# Designing a minibinder against ribonuclease VapC

The target is ribonuclease VapC from Lentisphaeria, and the sequence used here may be a single domain of it. VapC proteins are best known as the RNA-cutting toxins of toxin–antitoxin systems.

Target sequence: MVTNGFLVDTDIIIRHLRGRQGSEIATKLITENLDEIKISVITVSELYAGVKGIAEETQLNKFLDVFEELPVDLEIAAKAGYFKNKWYSSHGSGLADCLIAATADHHKLTLVTGNFKHFPMLEDKLKVDE

The binder is an 87-residue minibinder, and it starts as: MSEEAERVLELLIEAAEKYESPKEIREEVARILEENEEVRKVLKDPKSKDDLIEAVKERIKEARDRGDMDKIYMLGNILRQLKKQRR

A model of the two together, with the target as the first chain:
């Protein structure tokens, strides 16, 4: 199995930043692997959509500046569309999840997520338990 | 670690500590990596560059042991920029 690092999903980052149950595991994974983590621009969008106020935005800016953000190009967008066409009815894989999956697949990254059932299209993934 | 790598590490940390804004930190560190002749020498030598990267990782481990998240993010920013540098 070949991997070029980790793509960390939105739910893991939220657990790290907001200190809910399971935050210790997410924080440990993130801080031990800082130089191997990449983040989808889709995840960036989801994180900013949830920001409330200047203080939260400041903390998010500090966090995101550590990591490389991976864009969606035409190849990734097309792959995401294919994933959604194949998996939406059976697994509820929405377009955002499909774009994240396509990014991970395109760059040969291991997806780190708390919810494996949203990513049936990927074999190379690591579950963060609650 | 060589004396040059240690001096570069301290210079980068001091620069990053002058600012609170991630954008300002990134810009200042990037400026030093591009303009400082001693820093450029360290980055051109693969062994010295590897020594510098490992020194940053050790500082991250120390910050992690203390739970100093702001320091972890600042050092992580430096690490990201070092790994992006071309020789």
């Amino acid at each position: 199995m070949v991997t070029n690092g980790f793509l960390v999903d939105t739910d893991i980052i939220i657990r790290h930043l907001r200190g809910r149950q399971g935050s210790e595991i997410a924080t440990k994974l993130i801080t031990e692997n800082l130089d191997e983590i990449k983040i989808s621009v889709i995840t960036v969008s989801e994180l900013y959509a949830g920001v409330k106020g200047i203080a939260e935005e400041t903390q998010l800016n500090k966090f995101l500046d550590v990591f490389e953000e991976l864009p969606v190009d035409l190849e990734i967008a097309a792959k995401a569309g294919y994933f959604k066409n194949k998996w939406y009815s059976s697994h509820g894989s929405g377009l955002a999840d499909c774009l994240i999956a396509a990014t991970a697949d395109h760059h040969k990254l291991t997806l780190v997520t708390g919810n494996f059932k949203h990513f049936p299209m990927l074999e190379d993934k690591l579950k963060v338990d609650e | 670690m060589s004396e040059e790598a240690e001096r570069v590490l301290e210079l980068l940390i001091e620069a990053a500590e002058k600012y609170e804004s991630p954008k300002e930190i990134r810009e200042e560190v990037a400026r030093i990596l591009e303009e400082n002749e001693e820093v450029r020498k360290v980055l051109k030598d693969p062994k010295s560059k590897d020594d510098l990267i490992e020194a940053v990782k050790e500082r991250i481990k120390e910050a992690r042991d203390r739970g100093d998240m702001d320091k972890i993010y600042m050092l992580g920013n430096i690490l990201r920029q070092l790994k992006k540098q071309r020789r």

The site on the target combines helical residues, including H16, T31, E32, K62, F63 and D65, with loop residues such as L34, D35, V66 and F67. It offers greasy patches, charged side chains and exposed backbone, which the binder meets with its helices 2, 4 and 5.

All structures and binding outcomes here are computed, and none has been measured. Each mutant is made from the best design so far, the incumbent, and compared with it. Swaps always refer to binder residues.

## The rim around target K62 and D65

What is E20K predicted to do to binding?

Result: It leaves predicted binding about the same, and the starting design remains the incumbent. Binder E20 sits in a loop and only grazes target K62, while the lysine finds no lasting partner. Reversing a charge beside a lysine might look costly, but this position seems too peripheral to matter.

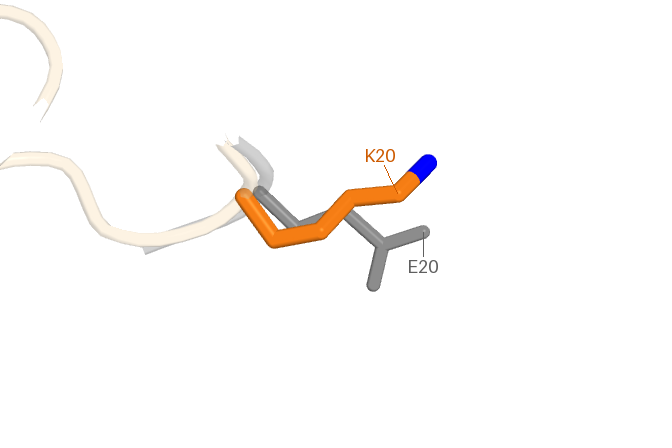
E20K, with no target residue near enough to draw; in the close-ups the old side chain is gray, the new one orange and target residues blue. In every panel, a dashed line is a polar contact in that particular model; the text follows the consensus of the predictions, so the two can differ.

Does E20D/R26Q/D70G reduce the modelled affinity for the target?

Result: Yes, modelled affinity falls, and the swaps are dropped. Binder D20 brushes target K62 much as the glutamate did. On helix 2, binder R26 trades its salt bridge with target D65 for a glutamine hydrogen bond to that residue's backbone. On helix 5, D70G removes a salt bridge to target K62, and binder R80 also stops packing on target F67. Weaker charge pairing could explain the decline, but the swaps cannot be judged separately here.

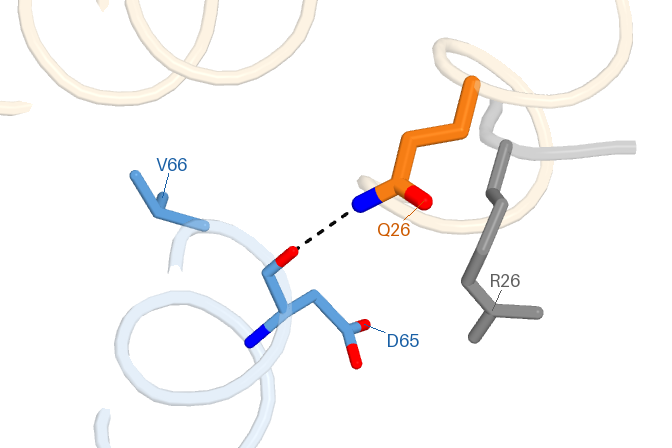
R26Q beside target D65 and V66.

How would you characterise the computed outcome of D70S?

Result: Computed binding is essentially unchanged, so the incumbent stays. Serine gives up the salt bridge from binder D70 to target K62 and makes no steady contact in its place. The bridge appears dispensable, as exposed ion pairs often are when water can solvate both partners. Its loss alone is therefore unlikely to explain the previous mutant.

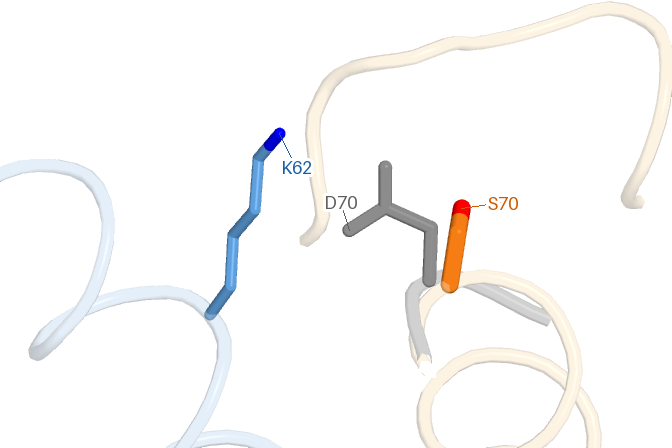
D70S beside target K62.

## Helix 5 and its neighbours

What effect is R64Q/N77D/R80I expected to have on binding?

Result: It sharply impairs predicted binding and is discarded. The mutant has no reliable docked position, so only the old contacts can guide us. Binder R64, on helix 4, rests on target T31 and E32. On helix 5, binder N77 hydrogen-bonds to target D65, while binder R80 bonds to the backbone of target D65 and F67, packs on F67 and pairs with target E69. Isoleucine cannot make those polar links, and an aspartate at 77 would face a like charge. Either could contribute, as could the shorter side chain at 64.

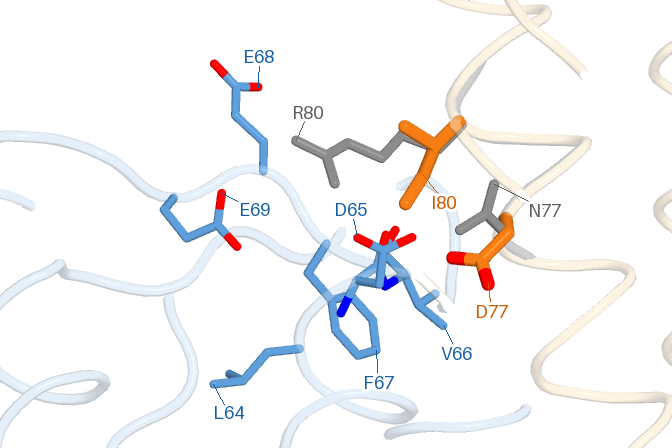
R80I and N77D, laid onto the incumbent's pose, near target D65, V66, F67 and E69.

Does E20R lower the predicted affinity?

Result: No, predicted affinity seems steady, and the incumbent is retained. Like lysine, arginine in this binder loop loses the faint touch on target K62 and gains nothing lasting. Its extra reach seems to be of no use this far from the target.

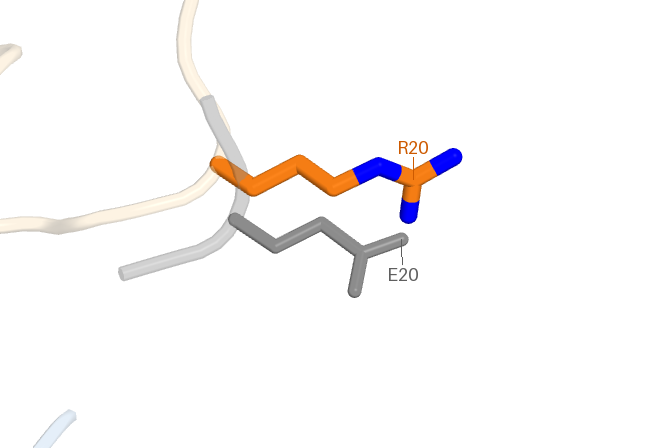
E20R, with no target residue close enough to be shown.

What is the modelled binding outcome of L79V/R80L/K83I?

Result: Modelled binding is severely impaired, and the mutant is set aside with no dependable placement on the target. In the incumbent, binder L79 packs against target D35, binder K83 forms a salt bridge with it, and binder R80 holds the backbone of target D65 and F67. The swaps leave all three helix 5 positions purely hydrocarbon. That plausibly suits acids and exposed backbone poorly, since covering polar groups without bonding to them is costly.

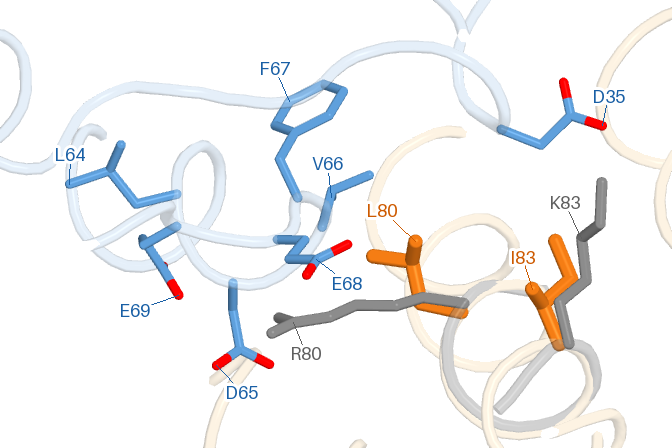
R80L and K83I, laid onto the incumbent's pose, near target D35, D65, F67 and E69.

What does Y73G do to computed binding?

Result: It greatly weakens computed binding and is not kept. Binder Y73, on helix 5, lays its ring against target K62, F63 and V66 and hydrogen-bonds to target H16. Glycine can supply neither the packing nor that bond, and it may loosen the helix too. No convincing complex emerges, which suggests that this tyrosine is an anchor.

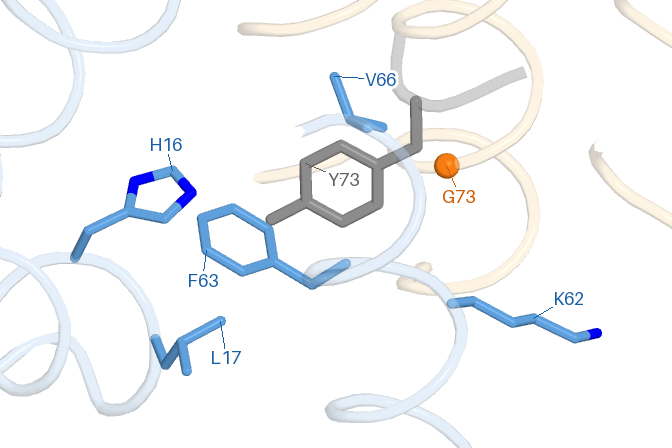
Y73G facing target H16, L17, K62, F63 and V66.

Does R26G/R64K/M69R reduce the expected affinity?

Result: Yes, expected affinity drops steeply, and the incumbent stands. How this mutant would dock is uncertain. Glycine removes the side chain with which binder R26 pairs with target D65, and lysine alters the one that binder R64 lays on target T31 and E32. Binder M69, on helix 5, packs on target H16 and T31, where a charged arginine may fit badly. No single swap can be blamed.

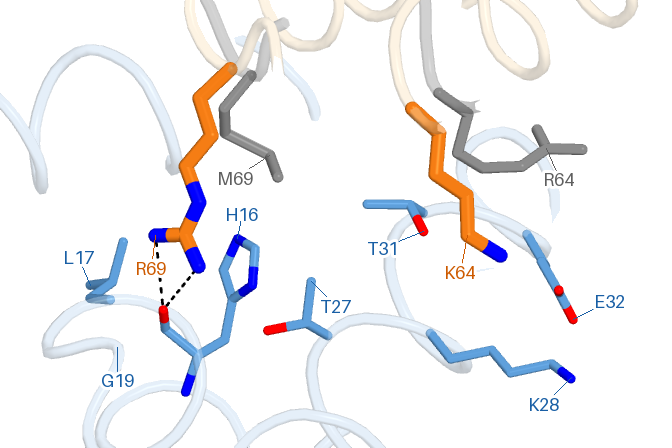
M69R and R64K near target H16, T27, T31 and E32.

How does R26I/R64Q/R80H fare in predicted binding?

Result: Predicted binding is much poorer, and the mutant, which lacks a trustworthy docking geometry, is dropped. It replaces the binder arginines that meet target D65, T31, E32 and F67. Isoleucine cannot form a salt bridge, glutamine is neutral, and histidine is shorter and mostly uncharged. The combined loss of reach and positive charge is a reasonable explanation on such an acidic surface.

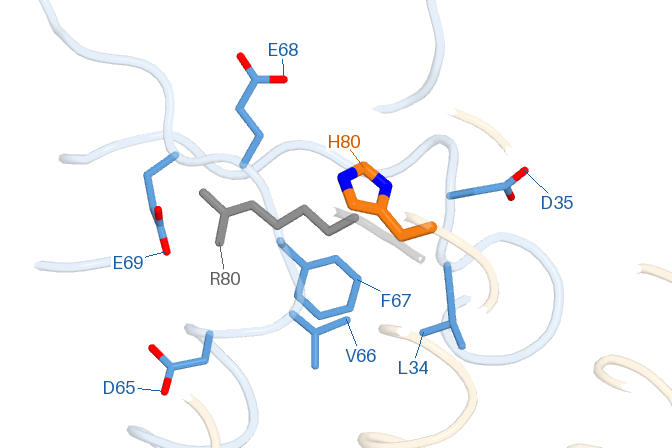
R80H near target D65, V66, F67 and E69.

## The patch from target T31 to D35

What is L79Y predicted to do to binding?

Result: It leaves predicted binding roughly where it was and is not adopted. Binder L79 packs on target D35, and tyrosine adds a hydrogen bond to it along with packing on target L34. Binder I60 gains contact with target T31, and binder R64 with target T27 and K28. However, binder K57 loses its salt bridge to target D35, binder R64 leaves target E32, and binder R80 loses its bond to the backbone of target F67. The gains and losses appear to cancel.

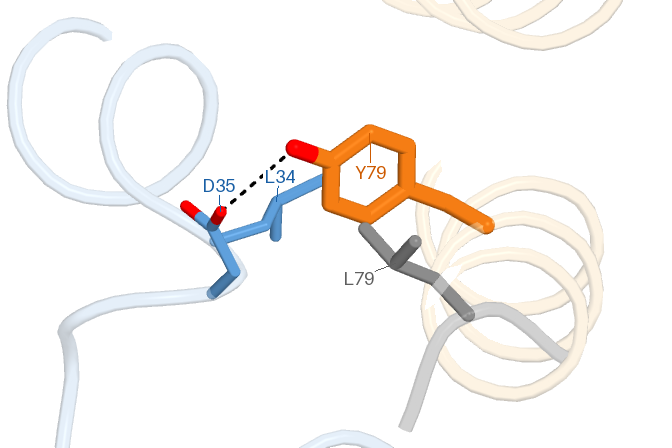
L79Y beside target L34 and D35.

Does R64V reduce the computed affinity?

Result: Yes, computed affinity decreases, so the arginine stays. Binder R64 stretches from helix 4 across target T31 and E32, whereas valine scarcely reaches T31. Farther off, binder N77 loses its hydrogen bond to target D65, and binder R80 its packing on target F67. This single swap suggests that arginine at 64 is useful in its own right, perhaps for its long body and broad polar tip.

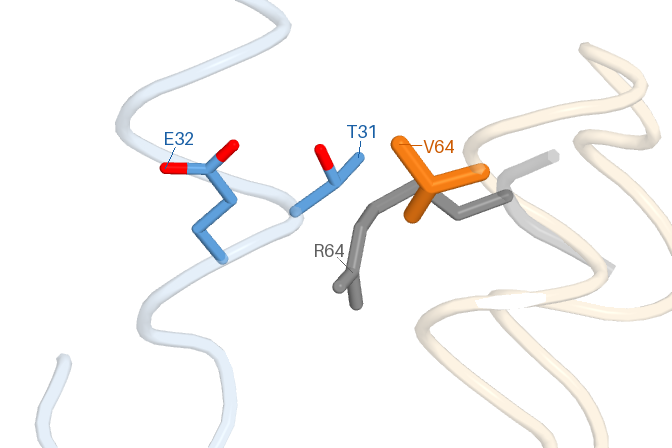
R64V beside target T31 and E32.

## The surface around target H16 and K62 to V66

How would you describe the modelled outcome of Y73F?

Result: Modelled binding is heavily impaired, and the swap is rejected. Phenylalanine keeps the ring that binder Y73 packs on target K62, F63 and V66 and lacks only the hydroxyl, yet the mutant has no credible bound arrangement. The inference is that the hydrogen bond to target H16 matters, and that a ring alone is not enough.

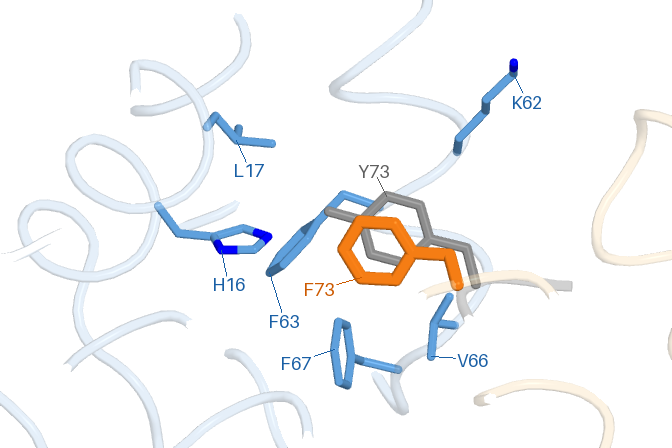
Y73F facing target H16, K62, F63 and V66.

What effect is P22Y/I72F/G76V expected to have on binding?

Result: It greatly reduces expected binding, and the incumbent is unchanged. Binder P22, on helix 2, packs on target K62 and D65. On helix 5, binder I72 packs on target T31, and binder G76 lightly touches target L34 and V66. Every swap adds bulk where the proteins already meet, so crowding is plausible, though the mutant's placement is too uncertain to locate any clash.

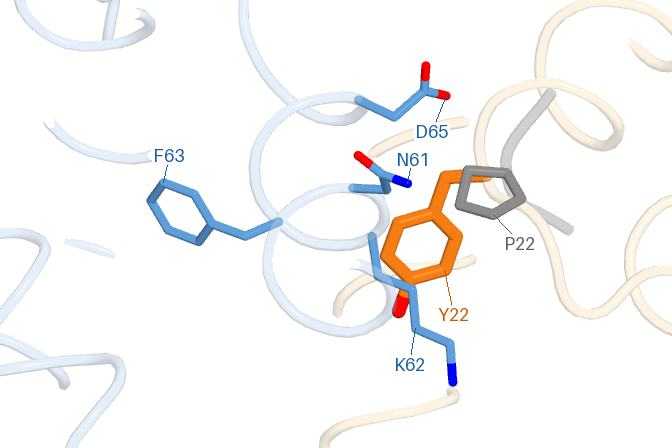
P22Y, laid onto the incumbent's pose, near target N61, K62, F63 and D65.

Does P22G lower the predicted affinity?

Result: No, predicted affinity rises substantially, and this mutant becomes the incumbent. Proline's packing on target K62 and D65 gives way to a hydrogen bond from the backbone of binder G22 to target D65. Proline has no backbone NH to donate, whereas glycine has one and leaves room for a close approach, which probably explains the gain.

The neighbours adjust. Binder R26 exchanges its salt bridge with target D65 for a bond to that residue's backbone, binder N77 moves from bonding with target D65 to packing on target V66, and binder R80 stops packing on target F67. Those former contacts evidently are not essential.

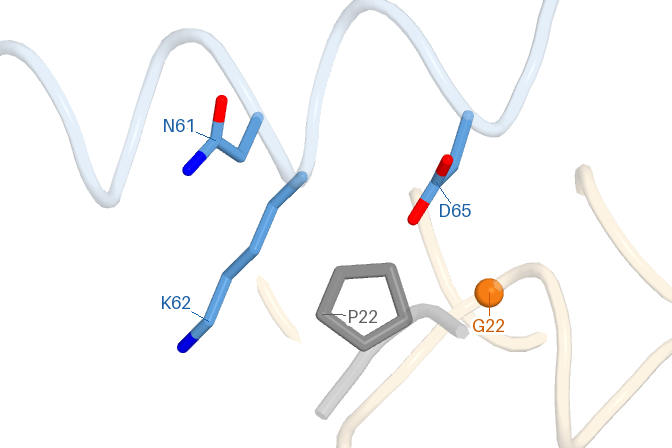
P22G beside target N61, K62 and D65.

What is the computed outcome of Y73T?

Result: Computed binding is far weaker than the incumbent's, and tyrosine is retained. Binder T73 still packs on target K62 and V66, but loses target F63 and the hydrogen bond to target H16. New contacts from binder I60 to target T31, and from binder R64 to target T27 and T31, do not compensate. Together with glycine and phenylalanine, threonine suggests that the position needs a hydroxyl held at the far end of a ring.

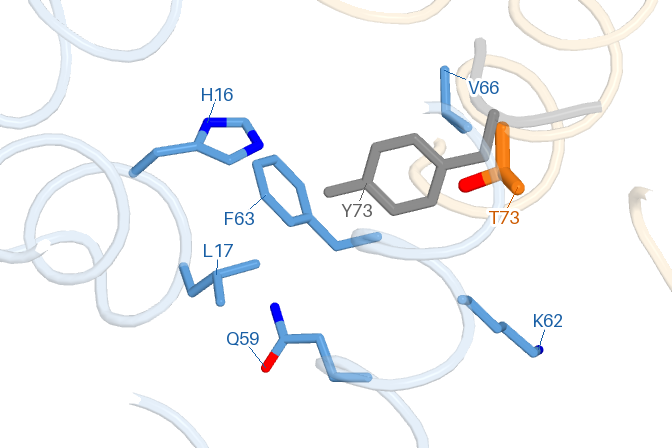
Y73T facing target H16, K62, F63 and V66.

## The loops at target D35 and F67

What does K83R do to modelled binding?

Result: It leaves modelled binding about level, so lysine stays. At this helix 5 position, either side chain packs on target D35 and forms a salt bridge with it. A long, positive residue seems to serve, whichever tip it carries.

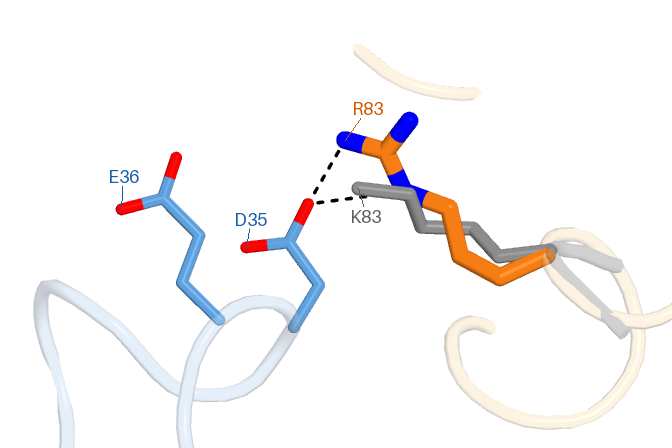
K83R beside target D35 and E36.

Does R26L/R64K/R80F reduce the expected affinity?

Result: Yes, expected affinity falls a long way, and the mutant is discarded with its docking unresolved. In the incumbent, each of these binder arginines bonds to target backbone: R26 at D65, R64 at T31, and R80 at D65 and F67. Leucine and phenylalanine side chains cannot donate hydrogen bonds, and lysine lacks arginine's flat, forked tip. Losing those bonds may be the cause, although each swap's share is unknown.

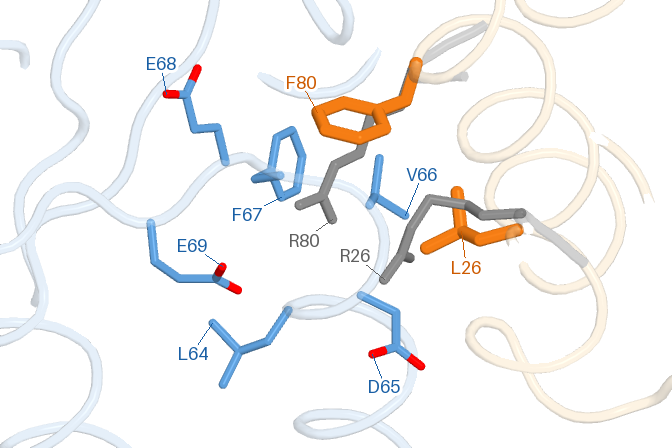
R80F and R26L, laid onto the incumbent's pose, near target D65, V66 and F67.

How does K23A/K57R/R80K fare in predicted binding?

Result: Predicted binding is greatly impaired, and the swaps are not carried forward. Binder position 23, on helix 2, skims target D65 before and after, and position 57, on helix 4, keeps its salt bridge to target D35. Binder K80 still bonds to the backbone of target D65 and now packs on target V66, but loses the bond to target F67. Binder M69 also leaves target H16, while binder R64 gains target K28. R80K is a natural suspect, since the charge survives without the full bonding pattern, but it is not tested alone.

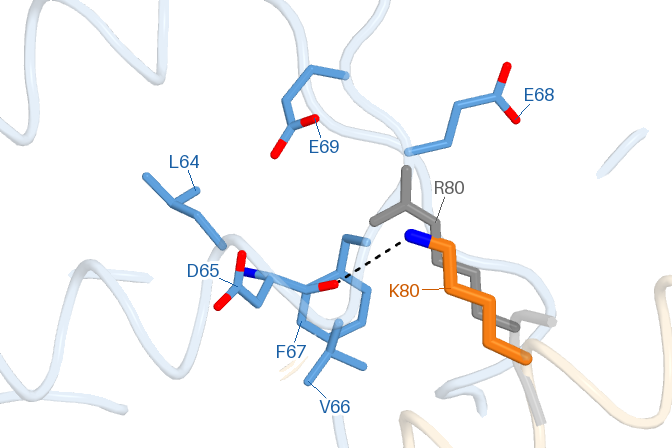
R80K near target D65, V66 and F67.

What is K57R/I60V/K61L predicted to do to binding?

Result: It enhances predicted binding, and this mutant becomes the incumbent. All three swaps lie on helix 4. Binder R57 pairs with target E36 as well as D35, and binder V60 packs on target T31 as well as L34. Binder L61 rests on target T31 and E32, where lysine had no steady contact. Binder R64 also gains packing on target T27 and a hydrogen bond to target T31. The helix seems to sit more snugly, but the credit belongs to the set, especially as K57R also appears in the much weaker previous mutant.

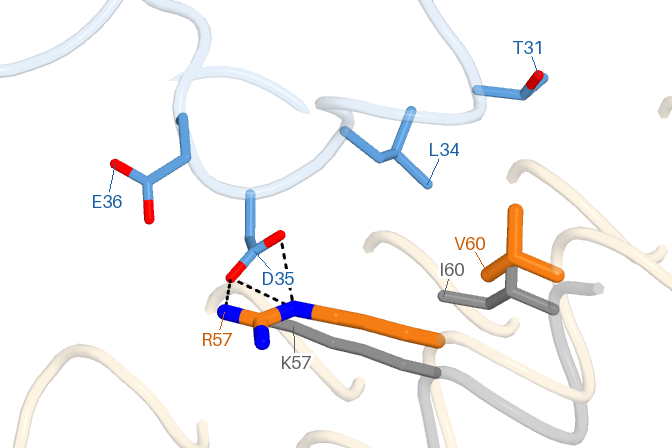
I60V and K57R near target T31, L34, D35 and E36.

## The complex as a whole

The best design overall carries P22G/K57R/I60V/K61L. Its predicted binding is far better than that of the starting design, and its interface is modelled with confidence.

Final sequence: MSEEAERVLELLIEAAEKYESGKEIREEVARILEENEEVRKVLKDPKSKDDLIEAVRERVLEARDRGDMDKIYMLGNILRQLKKQRR

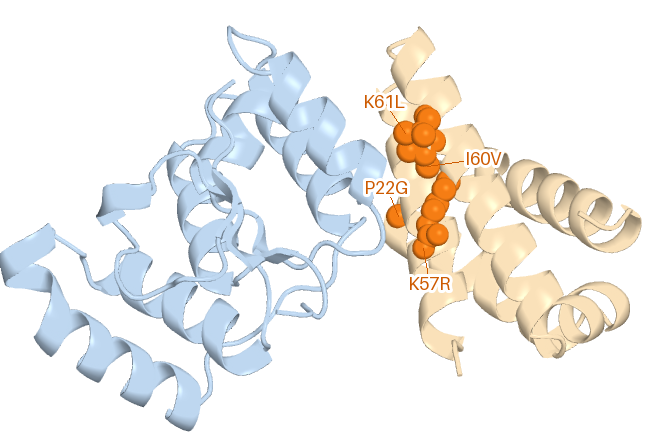
The final complex, with the target pale blue, the binder pale orange and the side chains that differ from the start as orange spheres.

## What this target wants from a binder

The predictions favor tyrosine at binder position 73, packed on target K62, F63 and V66 and bonded to target H16. They also favor glycine at binder position 22, whose backbone can bond to target D65. Single swaps support both choices, as well as arginine over valine at binder position 64, beside target T31 and E32.

Arginines at binder positions 26 and 80 bond to the backbone around target D65 and F67. Every mutant replacing either has weaker predicted binding, though always with other swaps present. Around target T31 and L34, the models favor compact hydrophobic packing from binder V60 and L61, together with positive side chains at binder positions 57 and 83 facing target D35 and E36. Binder positions 20 and 70 look tolerant, and 79 accepts leucine or tyrosine.

The predictions argue against removing the tyrosine's ring or hydroxyl, adding bulk at binder positions 22, 72 and 76 together, and presenting only greasy side chains to the target's acids and exposed backbone.